# Reading mutations at an antibody interface with a stress-response barrel protein

The target, a stress-response A/B barrel domain-containing protein: MIRHCVFMRFRDDVPSLDRQSIYRDLQTLCAKLPGALTITSGANVSPEEGMDKGFSEGFILDFADAAARDAYLVHPEHQEIAGRIVASTAGGTDGVFVFDMEV

The starting antibody Fv: VH: QVQLQQSGPRLVRPSQTLSLTCAISGDSISRRYRIWSWIRQSPSRGLEWLGRTLWDDSWDNKYAVSVESRITVNPDTSRNQFTLQLNSVTPEDTALYYCARRVYIPSDQTYKFYWGQGTLVTVSS VL: QSALTQPASVSGSPGQSITISCTGTSSDVVGFYEVHWYQQHPDKAPKVLLYEVSKRPSGVSSRFSGSKSGNTASLTISGLQAEDQADYHCQSRTKGKRLVFGGGTKLTVL

Predicted structure:
């Protein structure tokens, strides 16, 4: 199983509805993909202040295997959503943290 | 043409509440991608960001830690303005106060920055 | 003391280049991805020179450029002119979606 973790430094002017629409659209896409098992989104609630390095919210998506994760990454709907994410961060792709682990 | 016009008292006594108003023309306070801020400047402390409000289907407020127990920023959509209230002032609150607008323009991915004219407020008995 | 440290003053001669630093001195100032620079002439409100480290608004001379490395952001003014004599302030985002200004730098053109 591949756990795909993605966290963002959103600009301070990005409305909550814009951020919510990103997470909702990811959830809708994952419901269409048979190898996308679960998606969870949320904000950092850790008491360890400063340790998130500004990556204060995001999502975790579990895939059945690497092939399912790869199919998601090249999907046109994911590429559209990823463009909206990058356009909404401070520093573009520098404002996106991605970490995949095998679990 | 967007303009920010400040108003309020120039002298406030210690322990009272400082109240300043920033009136907006050429824009609406309740539009997206706008941040409405209060900033002050003194010779000893330089520029200090005090706080801001923004419209996000409700008003979202953030304040500097140094003043967060005493400050309120109040948007007023009917008058198209926003106010600063700073409670329990001391002579250390003597400063030149600015309101400011920052807008993000999605079509060209740029910011535009606007400042009010400034209001010098003295806190003295 | 501000969480952002700037030199109190810098000086240069016309035609030279100068650099003003802005260094994060607190764990609350991390990543320097939203650093803004403001120019302020006497008795005037600050005017933005650069935003998001290096982006220049329309109407700002290309003589003004910005960069960052580690926890230090830099404003560089090339081809220094008498009208560049002003105060310069950096601003950065801190934790909790708050902002902080540096202490300011007085630039003298000799």
């Amino acid at each position: 199983m591949i756990r795909h973790c993605v966290f963002m430094r959103f600009r301070d002017d990005v409305p909550s509805l814009d951020r919510q629409s990103i997470y909702r659209d990811l959830q809708t896409l994952c419901a269409k993909l048979p190898g996308a098992l679960t998606i969870t989104s949320g904000a950092n609630v850790s008491p360890e202040e400063g340790m998130d390095k500004g990556f204060s919210e995001g999502f975790i998506l579990d895939f059945a295997d690497a092939a399912a994760r790869d199919a998601y990454l090249v999907h046109p709907e994911h590429q559209e959503i990823a463009g909206r994410i990058v356009a909404s961060t401070a520093g573009g792709t520098d404002g996106v943290f991605v970490f995949d682990m095998e679990v | 043409q967007v303009q920010l016009q400040q108003s309020g008292p120039r002298l406030v006594r210690p322990s009272q509440t400082l109240s300043l108003t920033c009136a907006i023309s050429g824009d609406s306070i309740s539009r997206r991608y706008r941040i409405w801020s209060w900033i002050r400047q003194s010779p000893s402390r330089g520029l200090e960001w005090l706080g801001r409000t923004l419209w996000d289907d409700s008003w979202d407020n953030k304040y500097a830690v140094s003043v967060e127990s005493r400050i309120t920023v109040n948007p007023d959509t009917s008058r198209n303005q926003f106010t600063l209230q700073l409670n329990s002032v001391t002579p250390e609150d003597t400063a030149l106060y600015y309101c400011a607008r920052r807008v993000y323009i999605p079509s060209d991915q740029t910011y535009k920055f606007y400042w009010g004219q400034g209001t010098l407020v003295t806190v003295s008995s | 003391q501000s969480a952002l440290t700037q030199p109190a003053s810098v000086s240069g001669s016309p035609g030279q280049s100068i650099t003003i630093s802005c260094t994060g001195t607190s764990s609350d100032v991390v990543g320097f991805y939203e650093v803004h620079w403001y120019q302020q002439h006497p008795d005037k409100a600050p005017k933005v020179l650069l935003y998001e480290v290096s982006k220049r608004p329309s109407g700002v001379s290309s003589r003004f450029s910005g960069s960052k490395s580690g926890n230090t952001a830099s404003l560089t003014i090339s081809g220094l002119q008498a009208e560049d004599q002003a105060d310069y302030h950096c601003q950065s985002r801190t934790k909790g979606k708050r902002l902080v200004f540096g202490g300011g730098t007085k630039l003298t053109v000799l």

The site includes the target's loop from R9 to P15, the helical residues S16 to D18, and the region around A90. Antibody residues are labelled VH or VL and numbered sequentially along each chain. Every structure and binding outcome described here comes from computational prediction, not measurement.

## The heavy chain along the target's R11–D18 stretch

The first variant is VH Y111I, which replaces a CDR-H3 tyrosine that hydrogen-bonds to target R11 and D13. Our model suggests that it enhances recognition of the target. The isoleucine only grazes R11, while VH R102 loses a salt bridge to target D12 and sits near the like-charged R11. New contacts, VL Y33 with target A90 and VL K97 with D12, may compensate, but do not clearly explain the gain. This becomes the working design.

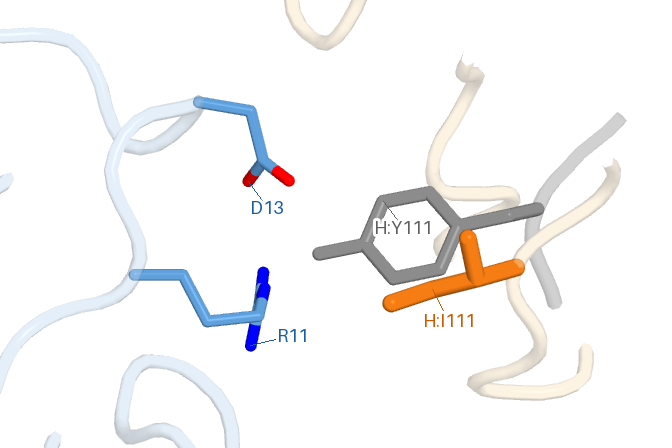
VH Y111I, with the old side chain in gray, the new one in orange, and target R11 and D13 in blue. Dashes in these pictures mark polar contacts in a single prediction; the discussion ignores those that don't recur across predictions.

VH R52I removes a CDR-H2 arginine that forms a salt bridge with target D12. By the model's reckoning, this variant binds more weakly than the working design. Isoleucine finds no lasting contact, and VL K97 also leaves D12. A shorter, nonpolar side chain probably cannot serve this acidic spot.

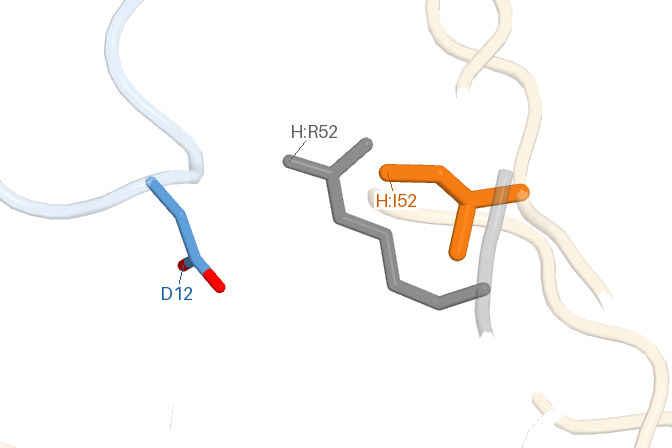
VH R52I beside target D12.

VH Y33H changes a CDR-H1 tyrosine that rests against target D13 and P15 and hydrogen-bonds to D18. The result is a weaker predicted hit. Histidine hydrogen-bonds to the side chain and backbone of D13, but its smaller ring apparently cannot also cover P15 and reach D18.

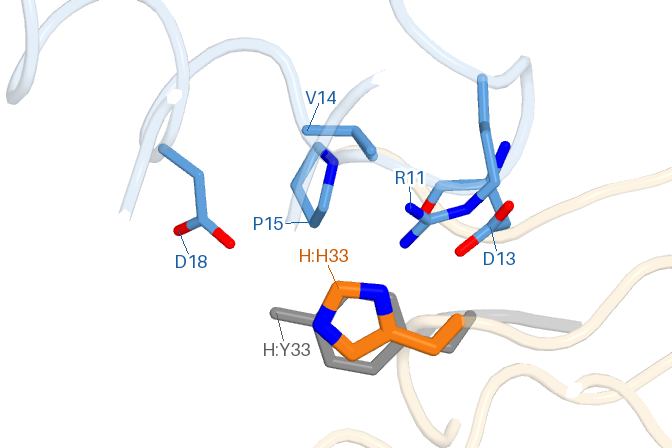
VH Y33H with target D13, P15 and D18.

VH R102K+Y104F alters two CDR-H3 residues: the arginine near target R11 and a tyrosine lying against R11. Our model suggests that the pair hinders recognition. Lysine forms a salt bridge with target D12 and phenylalanine stays on R11, but VL Y33 leaves target A90 and VL K97 leaves D12. Those losses may outweigh the new bridge, though neither mutation can be blamed alone.

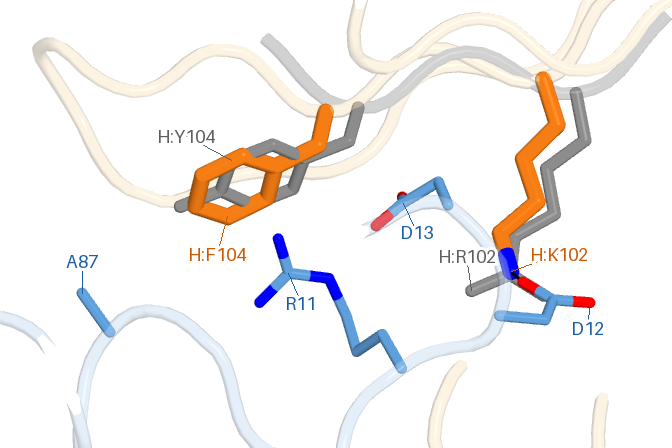
VH R102K+Y104F with target R11, D12, D13 and A87.

## Around target A90, R9 and P15

VL E52Q neutralizes a CDR-L2 glutamate that sits against target A90. The model rates this variant a far weaker binder and cannot place it reliably on the target. Since glutamine is nearly the same shape as glutamate, the carboxylate's charge or hydrogen-bond acceptors probably matter.

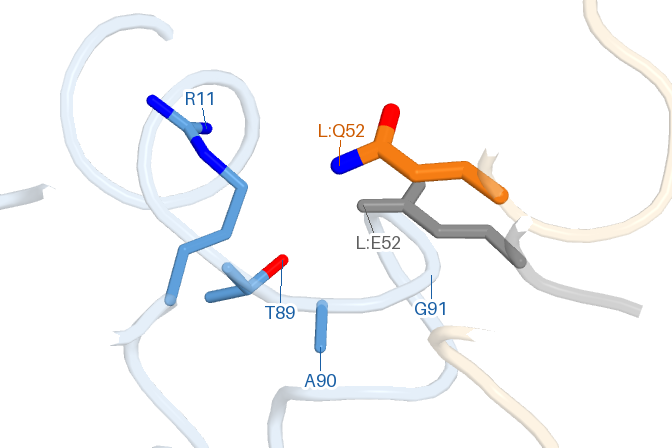
VL E52Q with target R11, T89, A90 and G91.

VH Y104L + VL Y33R replaces two tyrosines, the first touching target R11 and the second R9 and A90. This is a far weaker predicted hit, with no dependable bound structure. Losing two broad rings could be costly, as could putting a positive charge beside R9, but the effects cannot be separated.

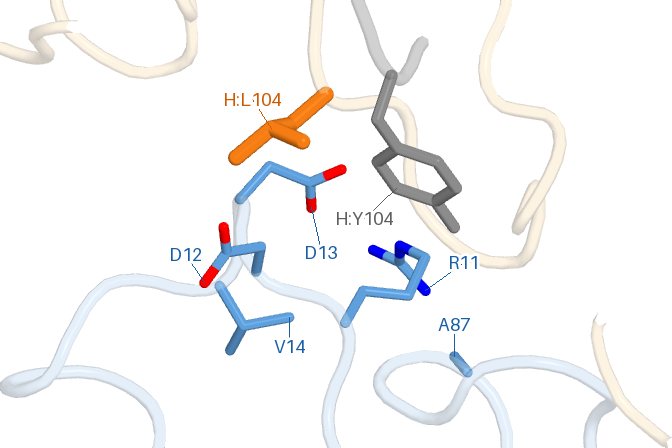
VH Y104L, laid onto the earlier design's pose, with target R11, D13 and A87.

VH R32Y + VL G31V changes a CDR-H1 arginine that touches target P15 and pairs with D18, along with a CDR-L1 glycine that skims target R9. Our model suggests that the pair enhances recognition. Tyrosine keeps the P15 contact without the salt bridge, and valine still only skims R9. VH Y33 gains target V14, while VL Y33 trades target A90 for D94. Better aromatic packing around V14 and P15 is one possible reason, although neither mutation is tested alone. Both join the working design.

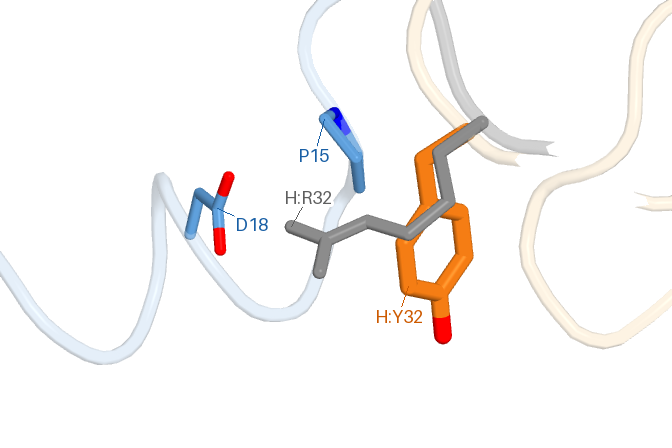
VH R32Y with target P15 and D18.

## CDR-H2 and the surrounding loops

VH D56A + VL V31Q removes a CDR-H2 aspartate that nestles against target P15 and S16, hydrogen-bonding to the serine's backbone and side chain. It also replaces the valine near target R9. By the model's reckoning, binding is far weaker. Alanine makes only glancing contacts and glutamine just brushes target G54, while VH D57 picks up a bond to the S16 backbone. Aspartate suits the exposed backbone amides at the start of a helix, so its loss plausibly contributes.

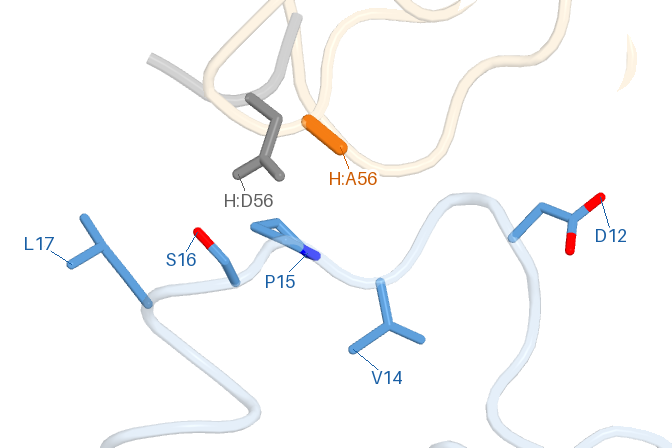
VH D56A with target D12, V14, P15 and S16.

VH Y33I + VL E52R changes the tyrosine spanning target D13, V14, P15 and D18, and the glutamate at target A90. The predicted hit is far weaker, and no trustworthy binding arrangement emerges. Ring loss and charge reversal may both contribute, consistent with the earlier single mutations at these positions.

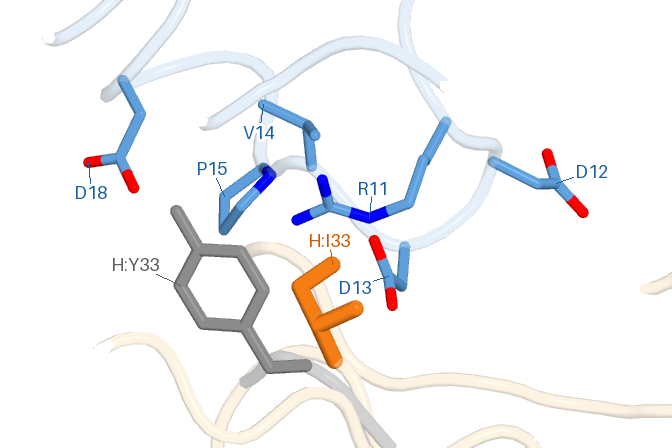
VH Y33I, laid onto the earlier design's pose, with target D13, V14, P15 and D18.

VH L54R+Y104Q replaces a CDR-H2 leucine touching target D12 and the tyrosine on target R11, which by now also hydrogen-bonds to the target's A87 backbone. Our model suggests that this hinders recognition. Arginine bonds to the backbone of target D12 and V14 but approaches the positive R19. Glutamine touches and hydrogen-bonds to R11 but loses A87. Repulsion and the missing ring may cost more than the added bonds return.

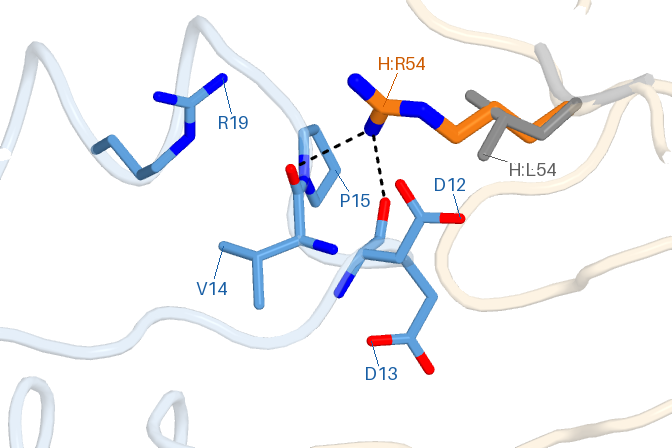
VH L54R with target D12, V14 and R19.

## The light chain at target A90

VL V30G+E34I changes two CDR-L1 residues, a valine with no lasting target contact and a glutamate against target A90. The model rates this variant a stronger binder. Glycine likewise has no steady partner, and isoleucine stays on A90. VL V31 gains target K53 and VL Y33 moves from target D94 back to A90, while VH R52 and VH L54 lose their hold on target D12, so the VH R52 salt bridge appears dispensable here. A nonpolar neighbour may suit A90 better, or glycine may let the loop settle. Both mutations are carried forward.

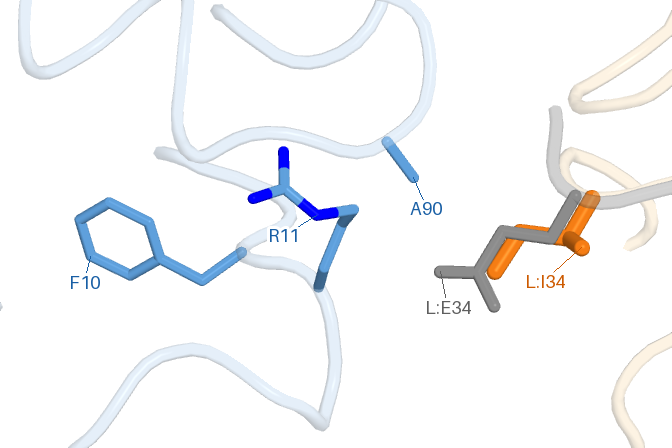
VL E34I with target F10, R11 and A90.

VL E52V replaces the CDR-L2 glutamate, which touches target A90 and now hydrogen-bonds to the G91 backbone. This is a far weaker predicted hit. Valine hardly reaches either residue, and VH Y33 loses target V14. Its side chain cannot accept a hydrogen bond, but since glutamine also fares badly, the preference seems to be for the carboxylate itself.

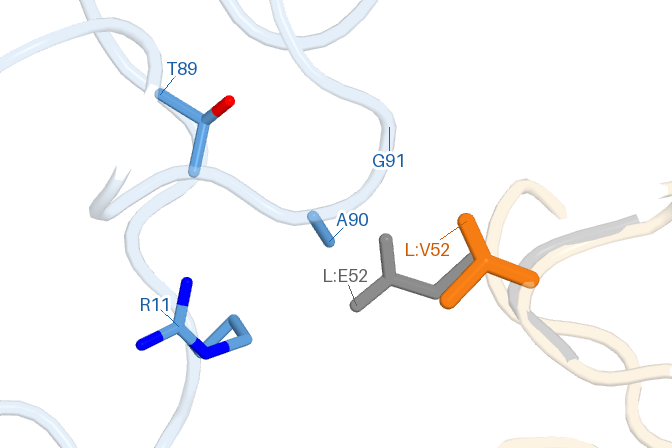
VL E52V with target R11, T89, A90 and G91.

## Both chains around the target's R11–P15 loop

VH L54F + VL R93L changes a leucine that now only grazes target D12 and D13, and a CDR-L3 arginine that forms a salt bridge with D12. Our model suggests that the pair hinders recognition. Phenylalanine rests on D13 and the new leucine on D12. VH R102 gains a bridge to D12, while VL K97 loses contact with it. Placing nonpolar groups against these aspartates is probably a poor exchange.

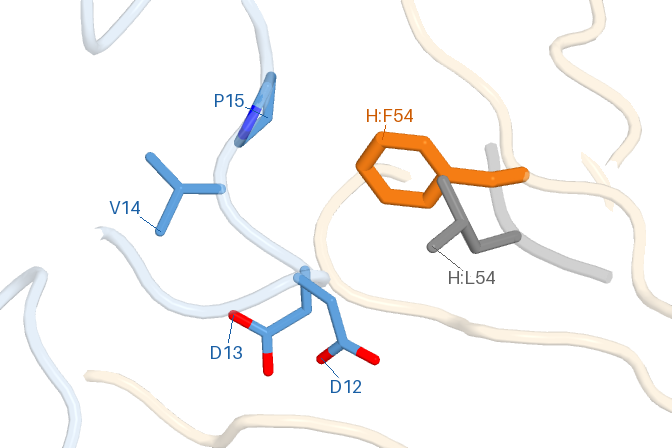
VH L54F with target D12, D13, V14 and P15.

VH Y33R+D56E alters the tyrosine covering target D13 to P15 and the aspartate bonded to target S16. By the model's reckoning, this is a far weaker binder, with no reliable placement. Arginine may be a poor substitute for the ring, and glutamate, despite keeping the charge, may be too long for S16.

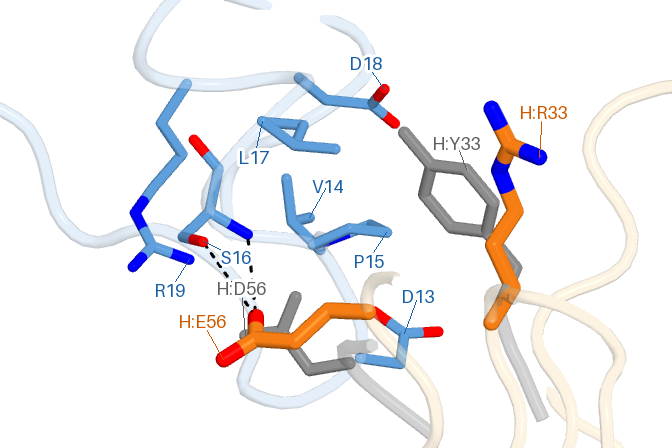
VH Y33R+D56E with target D13, P15, S16 and D18.

VH Y104D + VL V31N replaces the tyrosine at target R11 and A87 and the valine now lying against target K53 and G54. The predicted hit is far weaker. Aspartate touches R11 but also meets the like-charged target D13, and asparagine holds no steady contact. VL F32 gains target G54 and VL K95 pairs with target E49, while VL Y33 loses target A90. Repulsion and lost packing are both plausible causes.

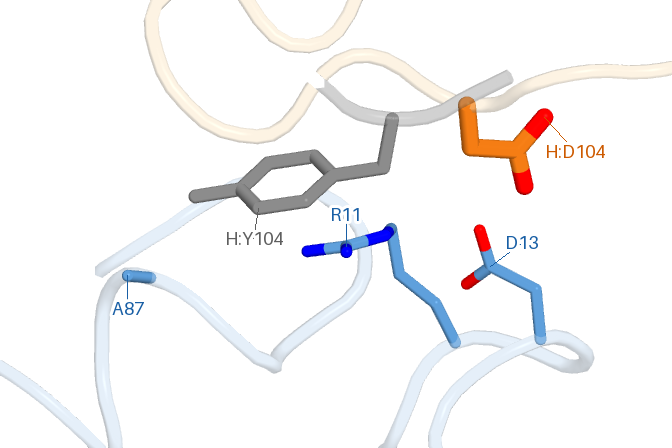
VH Y104D with target R11, D13 and A87.

## The whole interface

The best design overall carries VH R32Y+Y111I and VL V30G+G31V+E34I. It is predicted to bind far better than the start, and its interface is modelled with confidence.

Its sequence: VH: QVQLQQSGPRLVRPSQTLSLTCAISGDSISRYYRIWSWIRQSPSRGLEWLGRTLWDDSWDNKYAVSVESRITVNPDTSRNQFTLQLNSVTPEDTALYYCARRVYIPSDQTIKFYWGQGTLVTVSS VL: QSALTQPASVSGSPGQSITISCTGTSSDVGVFYIVHWYQQHPDKAPKVLLYEVSKRPSGVSSRFSGSKSGNTASLTISGLQAEDQADYHCQSRTKGKRLVFGGGTKLTVL

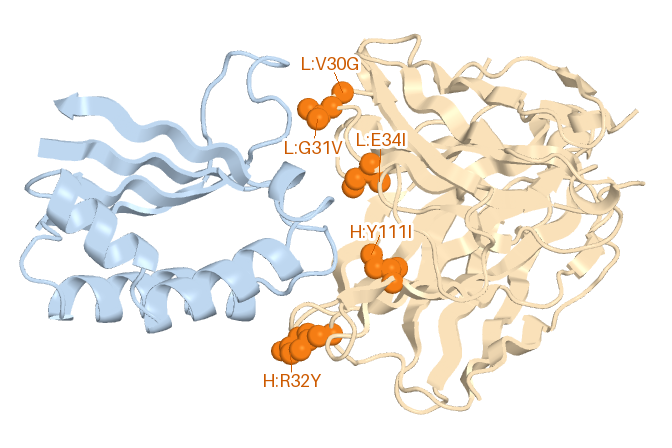
The final complex, with the target in pale blue, the antibody in pale orange, and side chains that differ from the start as orange spheres.

The clearest preferences come from single mutations. The predictions favor glutamate at VL 52, beside target A90 and G91, and tyrosine at VH 33, covering target D13 to P15 and reaching D18. They also favor isoleucine over tyrosine at VH 111, and arginine over isoleucine at VH 52, although that arginine's salt bridge is absent from the final design.

Paired mutations give less certain support for aspartate at VH 56 against target S16, tyrosine at VH 104 between target R11 and A87, and arginine at VL 93 opposite target D12. They likewise favor uncharged packing groups: VH Y32 on target P15, VL V31 on target K53 and G54, and VL I34 on target A90, accompanied by VL G30.

The predictions argue against removing the VL E52 carboxylate, replacing the VH Y33 or VH Y104 tyrosines, or adding like charges beside target D13 or R19. They generally favor keeping these well-fitted side chains over trading them for extra hydrogen bonds or salt bridges, even when the substitution looks conservative.